# Substitutions in a minibinder against a MerR family regulator

The surface this binder covered, on a MerR family transcriptional regulator from Actinomycetes, was a patchwork of helices and loops, with hydrophobic side chains lying among polar and charged ones. The binder was a 94-residue, three-helix protein that faced it mainly with helices 1 and 3. All structures and binding effects described here came from computation, not experiment.

Target sequence: MRVGDMAAATGVSPRLLRYYEEQGLLAPERSAAGQRLYAADDVERVARIRRLLDAGLSTTVIAQILACVCGGTGDVEPCLDPMLQEELARIDAKLAQLAEHRGRLEAIIEREEGTRSSGGTRRDPALLLASKR

Starting binder: SSTSRLRNQLVLLKNFMSRLLRRLRRRAAEGGDDDLRRDIEQIEAAIRQLEELIRAVEALRAAGREPSEAEREEARRIMRRIHRMALRIIRRLR

A model of the two together, with the target as the first chain:
Amino acid sequence: MRVGDMAAATGVSPRLLRYYEEQGLLAPERSAAGQRLYAADDVERVARIRRLLDAGLSTTVIAQILACVCGGTGDVEPCLDPMLQEELARIDAKLAQLAEHRGRLEAIIEREEGTRSSGGTRRDPALLLASKR
Amino acid sequence: SSTSRLRNQLVLLKNFMSRLLRRLRRRAAEGGDDDLRRDIEQIEAAIRQLEELIRAVEALRAAGREPSEAEREEARRIMRRIHRMALRIIRRLR
């Protein structure tokens, strides 16, 4: 099928389909006129790409997954488990970092709240908009 | 077609291996060892084998023939071995 039919079947724009090809996630053939020809299996492949992207995987990791020669729809080769485990570890590290950043901001906010409630500094009582306790 | 599907799988695996090769060569430029050099040689050989398979599939198509079940299974076996090798190499890089 040509790119227009592929876009209609997948809900993915022609530009995004070309991007997937550039990232090594699709390998459409070319017609005699040089036009991209997608196979029926490419519809399912695009759906799989989108699910993996929604899971937070990079296109580099997705290319590794899609290079697996396993039959069956939606299968992940057992040989890919270490890559998925490492990706989970990266996500866990990022979550810990964000939690730390959030905690630092909470501490700053609490100091600002305490300063306004306690009557503030000697020079700037007008900066305290909240009433005194 | 099944011939187009097999060709697509081979090309995707070759593209993946080519990306891995570029990553290994960058690492080697920073100071490689014998294990890294051996890994590069294995990836290069795998790419040549995949290129040979792609040419064979394209020749079958030009002759108006489909690959036999035995030919498809042999290609799958080769692709699985190559992919498994690539994953072992990737684990050592991490």

Each variant was compared with the parent sequence, meaning the best design up to that point. Residues belong to the binder unless identified as the target's.

## R19->Y/M79->I

This pair underperformed in silico. In the parent sequence, R19 on helix 1 hydrogen-bonded to the backbone of target Q23, while M79 on helix 3 rested against target V69. The variant could not be placed reliably on the target, so its contacts offered no explanation.

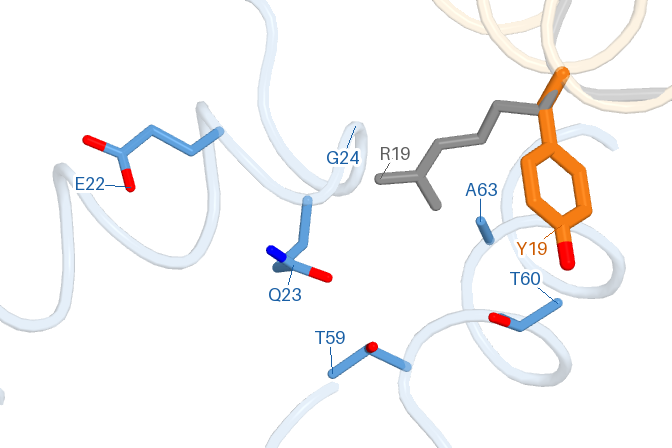
R19->Y overlaid on the earlier pose near target Q23 and T60, with the old side chain gray, the new one orange and target residues blue. These views use one predicted model apiece and draw its polar contacts as dashes; only those that persist from model to model count as bonds in the text.

## L87->R/R94->Q

Predicted affinity rose with these substitutions, and both were kept. On helix 3, L87 had touched target M83, whereas R87 formed a salt bridge with target E86. At the C-terminus, Q94 made no lasting contact but removed a positive charge from beside target R90. Better charge matching probably helped, although neither substitution was tested alone.

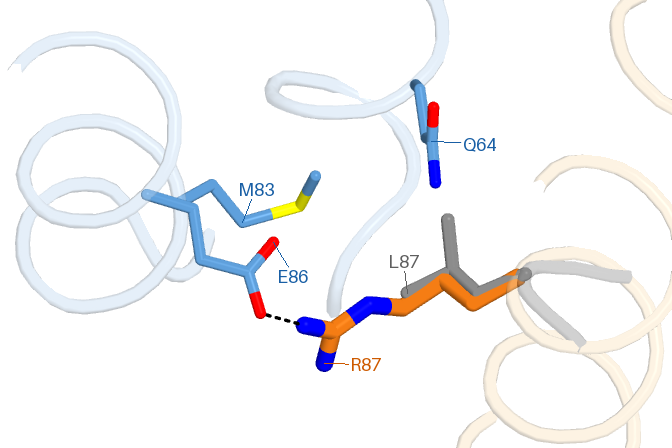
L87->R beside target Q64, M83 and E86, with the old binder laid onto the new pose.

## L6->E/F16->L

These helix 1 substitutions were predicted to be deleterious together. F16 had covered target A63 and Q64, but the smaller leucine retained only Q64. L6 had grazed target V76, and glutamate found no stable partner. Reduced hydrophobic coverage at either position could have been responsible.

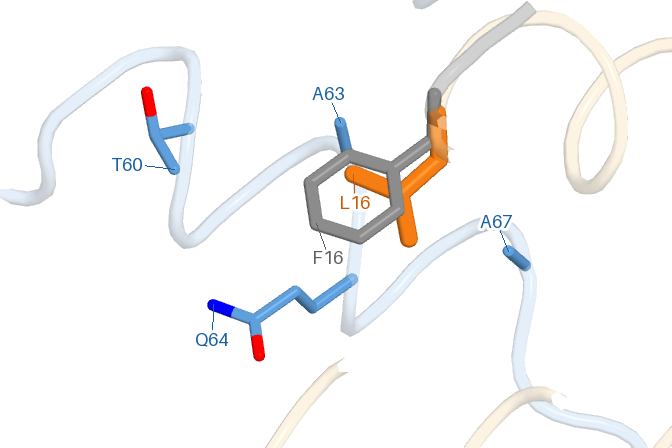
F16->L among target T60, A63, Q64 and A67.

## L12->F

Predicted affinity fell sharply with L12->F. The leucine, on helix 1, had nestled against target loop residues L25, L26 and A27. With phenylalanine, no dependable binding arrangement emerged, suggesting that a rigid aromatic ring was too bulky for this spot despite being hydrophobic.

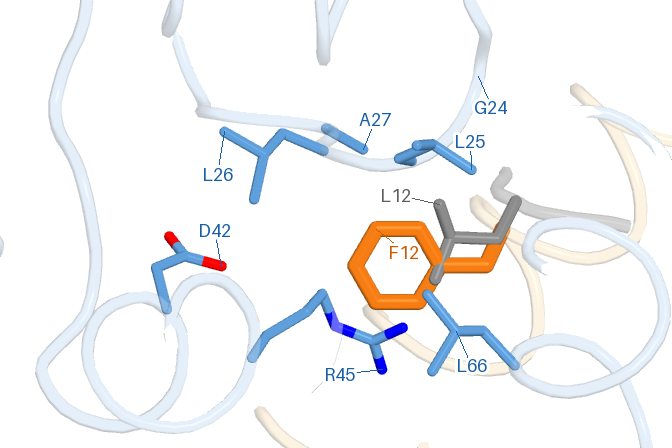
L12->F near target L25, L26, A27, R45 and L66.

## R19->I

The R19->I variant was inferior by the score. Isoleucine still lay against target Q23 but could not reproduce arginine's hydrogen bond to it. The position appeared to need a polar group as well as simple contact.

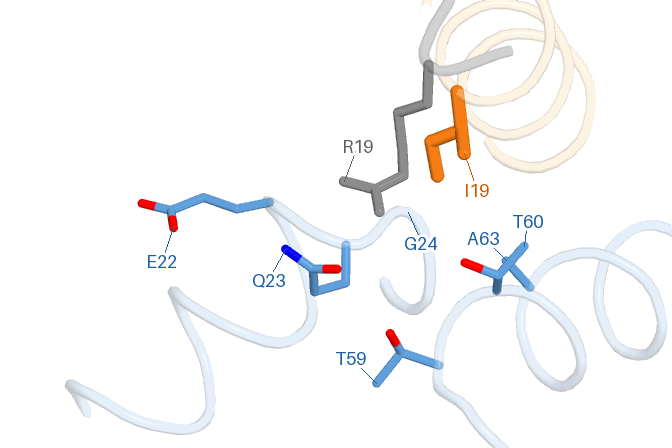
R19->I with target Q23, T59 and T60.

## I90->F

I90->F outperformed the parent sequence in silico and was carried forward. Near the end of helix 3, isoleucine had only brushed target Q64, while phenylalanine spread across target T60, V61 and Q64. The larger side chain plausibly bridged a gap to this target helix. Elsewhere, R19 gained a hydrogen bond to target T60.

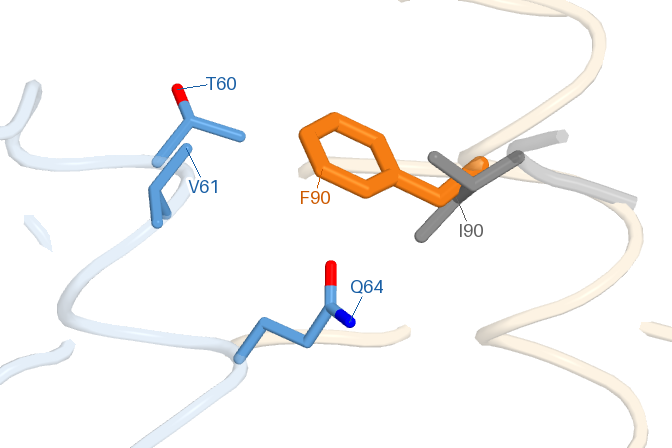
I90->F beside target T60, V61 and Q64.

## R87->E

Reversing the charge with R87->E lowered predicted affinity. Arginine had lain along target Q64 and M83 while pairing with target E86. Glutamate instead put two negative charges close together, probably turning attraction into repulsion.

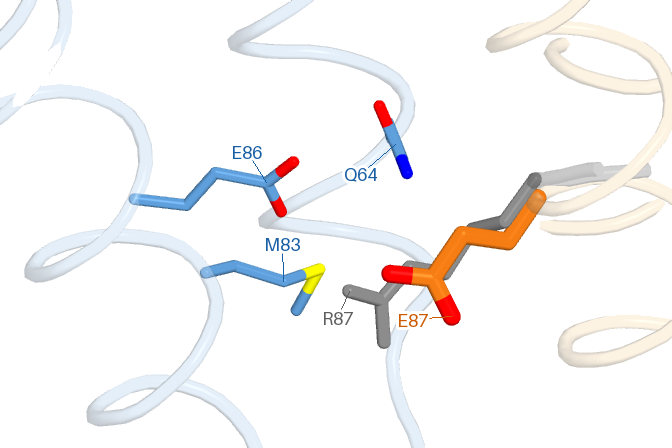
R87->E near target Q64, M83 and E86.

## L12->F/N15->M

This combination was predicted to be strongly deleterious. M15 preserved asparagine's contact with target G24, but F12 lost leucine's contact with target L25. Farther along helix 1, Q9 lost its hydrogen bonds to the backbone of target L66 and C68. Given its earlier result alone, phenylalanine was the likelier cause, perhaps by disturbing how the helix sat.

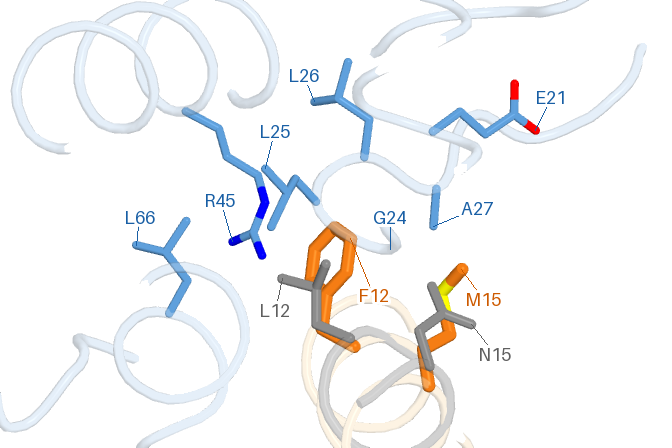
L12->F/N15->M with target G24, L25, L26, A27 and R45.

## R5->K/F90->P

Together, these substitutions were predicted to be roughly neutral, and the parent sequence was retained. Position 5, early in helix 1, switched its salt bridge from target D41 to target E77. Proline gave up the ring's contacts with target T60, V61 and Q64. The contacts did not explain why that loss was tolerated, though opposing effects may have cancelled.

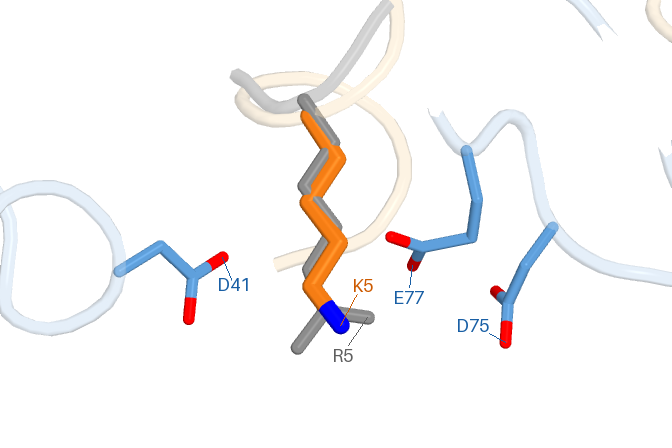
R5->K among target D41, D75 and E77.

## Q9->N/R87->V

This variant underperformed by a wide margin in silico. Q9 had hydrogen-bonded to the backbone of target L66, A67 and C68; asparagine, one methylene shorter, merely skimmed target R45. Valine at 87 kept contact with target Q64 but lost target M83 and the salt bridge to target E86. Both positions seemed to need long polar side chains, although their shares of the loss could not be separated.

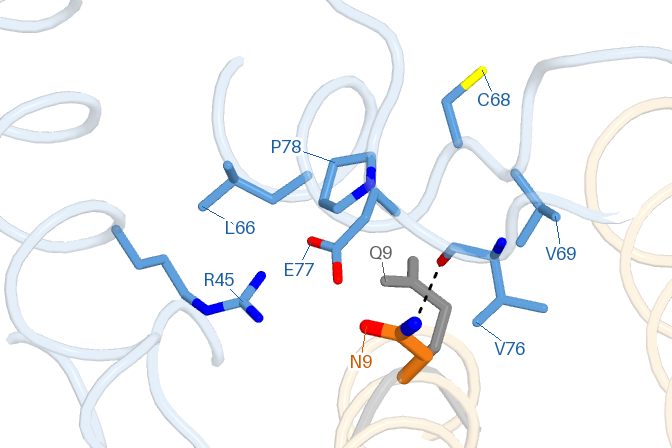
Q9->N near target R45, L66, C68 and V76.

## R76->K

R76->K was predicted to be beneficial and entered the parent sequence. On helix 3, arginine had leaned on target V69. Lysine kept that contact, added target D75 and V76, and hydrogen-bonded to the backbone of target G71, G72 and D75. Its compact ammonium group apparently fitted among this loop's carbonyl oxygens better than the broad, flat guanidinium did. Nearby E69 and E73 also gained contacts with the loop.

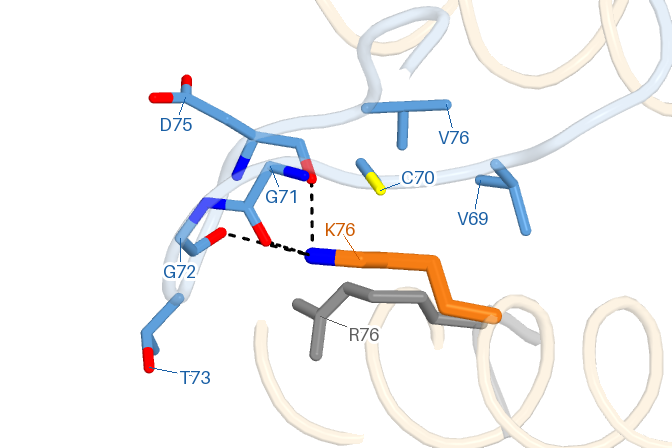
R76->K with target V69, G71, G72, D75 and V76.

## K76->N

Predicted affinity dropped with K76->N. Asparagine still touched target V69 but made none of lysine's hydrogen bonds to the loop backbone. A short, neutral amide presumably lacked the reach and charge to engage those carbonyls.

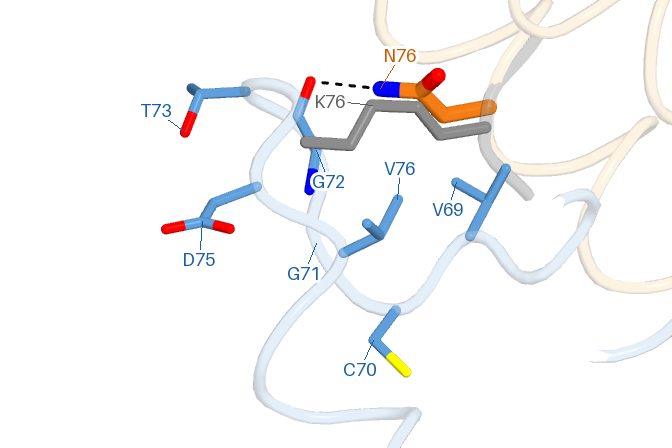
K76->N beside target V69, G71, G72 and D75.

## R19->I/R87->M

This double substitution was far inferior by the score. By now, R19 hydrogen-bonded to target Q23, T59 and T60, and isoleucine left only glancing contacts in that area. Methionine at 87 touched target Q64 but could not pair with target E86. The result agreed with the earlier predicted losses from replacing either arginine alone.

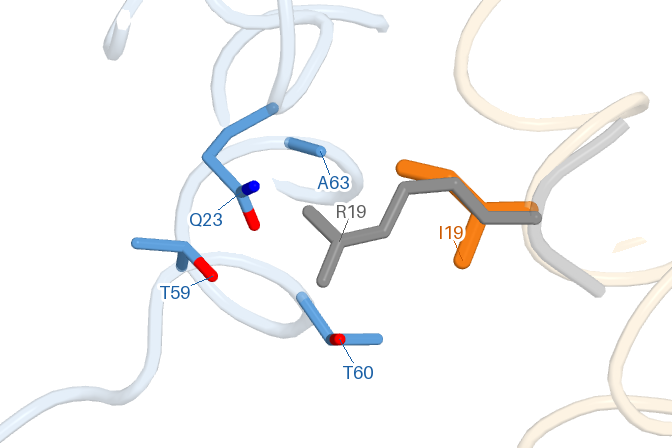
R19->I among target Q23, T59, T60 and A63.

## R5->I

R5->I underperformed in silico. Arginine had made only marginal contact with target D41, D75 and V76, and isoleucine remained similarly peripheral near target D41 and V76. Direct contacts explained little, but a positive charge may have suited this acidic neighborhood, consistent with lysine's tolerance in the earlier pair.

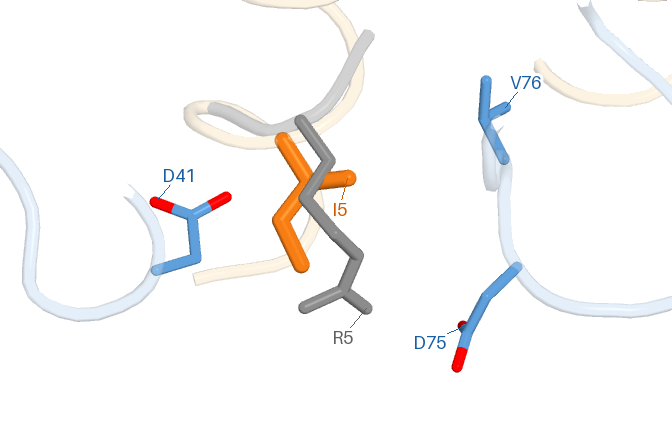
R5->I near target D41, D75 and V76.

## N8->F/E73->D

Predicted affinity was essentially unchanged by this pair, which was not adopted. On helix 1, N8 had scarcely reached the target, whereas phenylalanine settled against target L26, A27 and R45. On helix 3, aspartate preserved glutamate's contacts with target T73 and G74. R19 lost its hydrogen bond to the backbone of target T59, so the added packing may have been offset elsewhere.

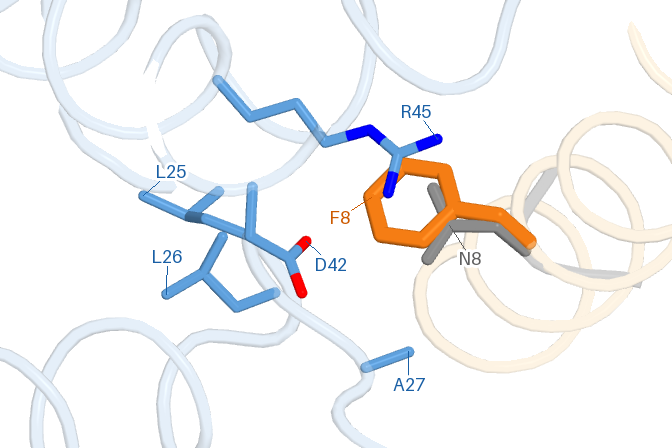
N8->F with target L26, A27, D42 and R45.

## R72->I/Q94->R

This variant was superior by the score, and both substitutions were kept. On helix 3, position 72 traded a hydrogen bond to the backbone of target G74 for packing against that residue. Q94 had hardly met target R90. The restored arginine lay against it despite their like charges, and formed a salt bridge with target E87. That attraction may have outweighed the repulsion, but either substitution could have supplied the gain.

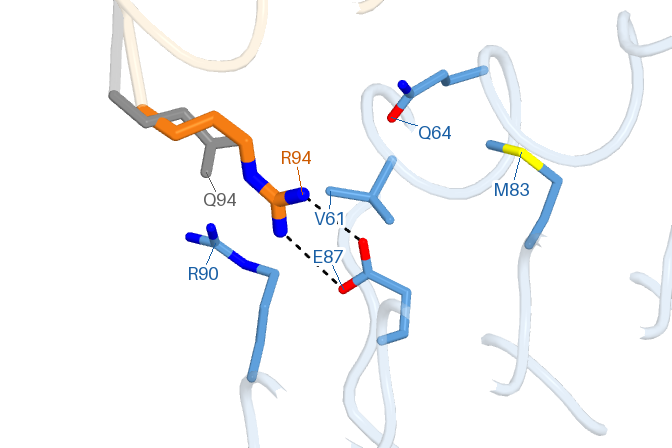
Q94->R near target M83, E87 and R90.

## The resulting design

The best design carried R72->I/R76->K/L87->R/I90->F, with position 94 back at its original arginine. It far outperformed the starting binder in silico, and its interface was predicted with confidence.

Final binder: SSTSRLRNQLVLLKNFMSRLLRRLRRRAAEGGDDDLRRDIEQIEAAIRQLEELIRAVEALRAAGREPSEAEIEEAKRIMRRIHRMARRIFRRLR

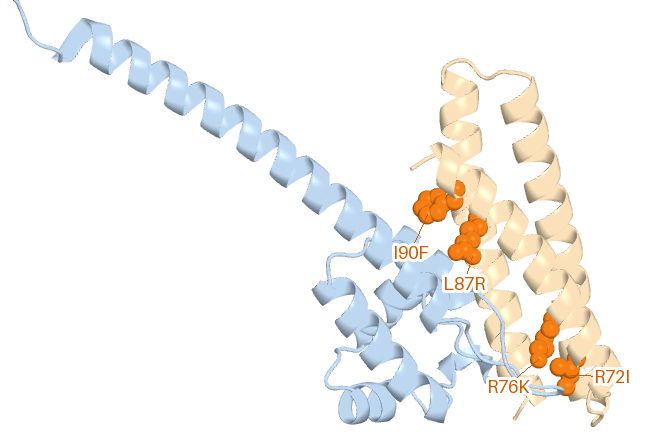
The whole final complex, with the target pale blue, the binder pale orange and side chains that differ from the start shown as orange spheres.

## What this target wants from a binder

On helix 1, the predictions favored leucine at 12 against target L25 and L26, and arginine at 19 to hydrogen-bond with target Q23, T59 and T60. A positive charge at 5 also seemed useful. Glutamine at 9, reaching the target backbone, and phenylalanine at 16, covering target A63 and Q64, looked worth preserving, though both were changed only in pairs.

On helix 3, the predictions favored lysine at 76 for the target's glycine-rich loop and arginine at 87 opposite target E86. Phenylalanine at 90 was preferred to isoleucine, although one paired variant tolerated its loss. I72 and R94 were supported only as a combination.

The changes to avoid, by these predictions, were aromatic bulk at 12, isoleucine at 5 or 19, asparagine at 76, negative charge at 87 and probably a shorter side chain at 9.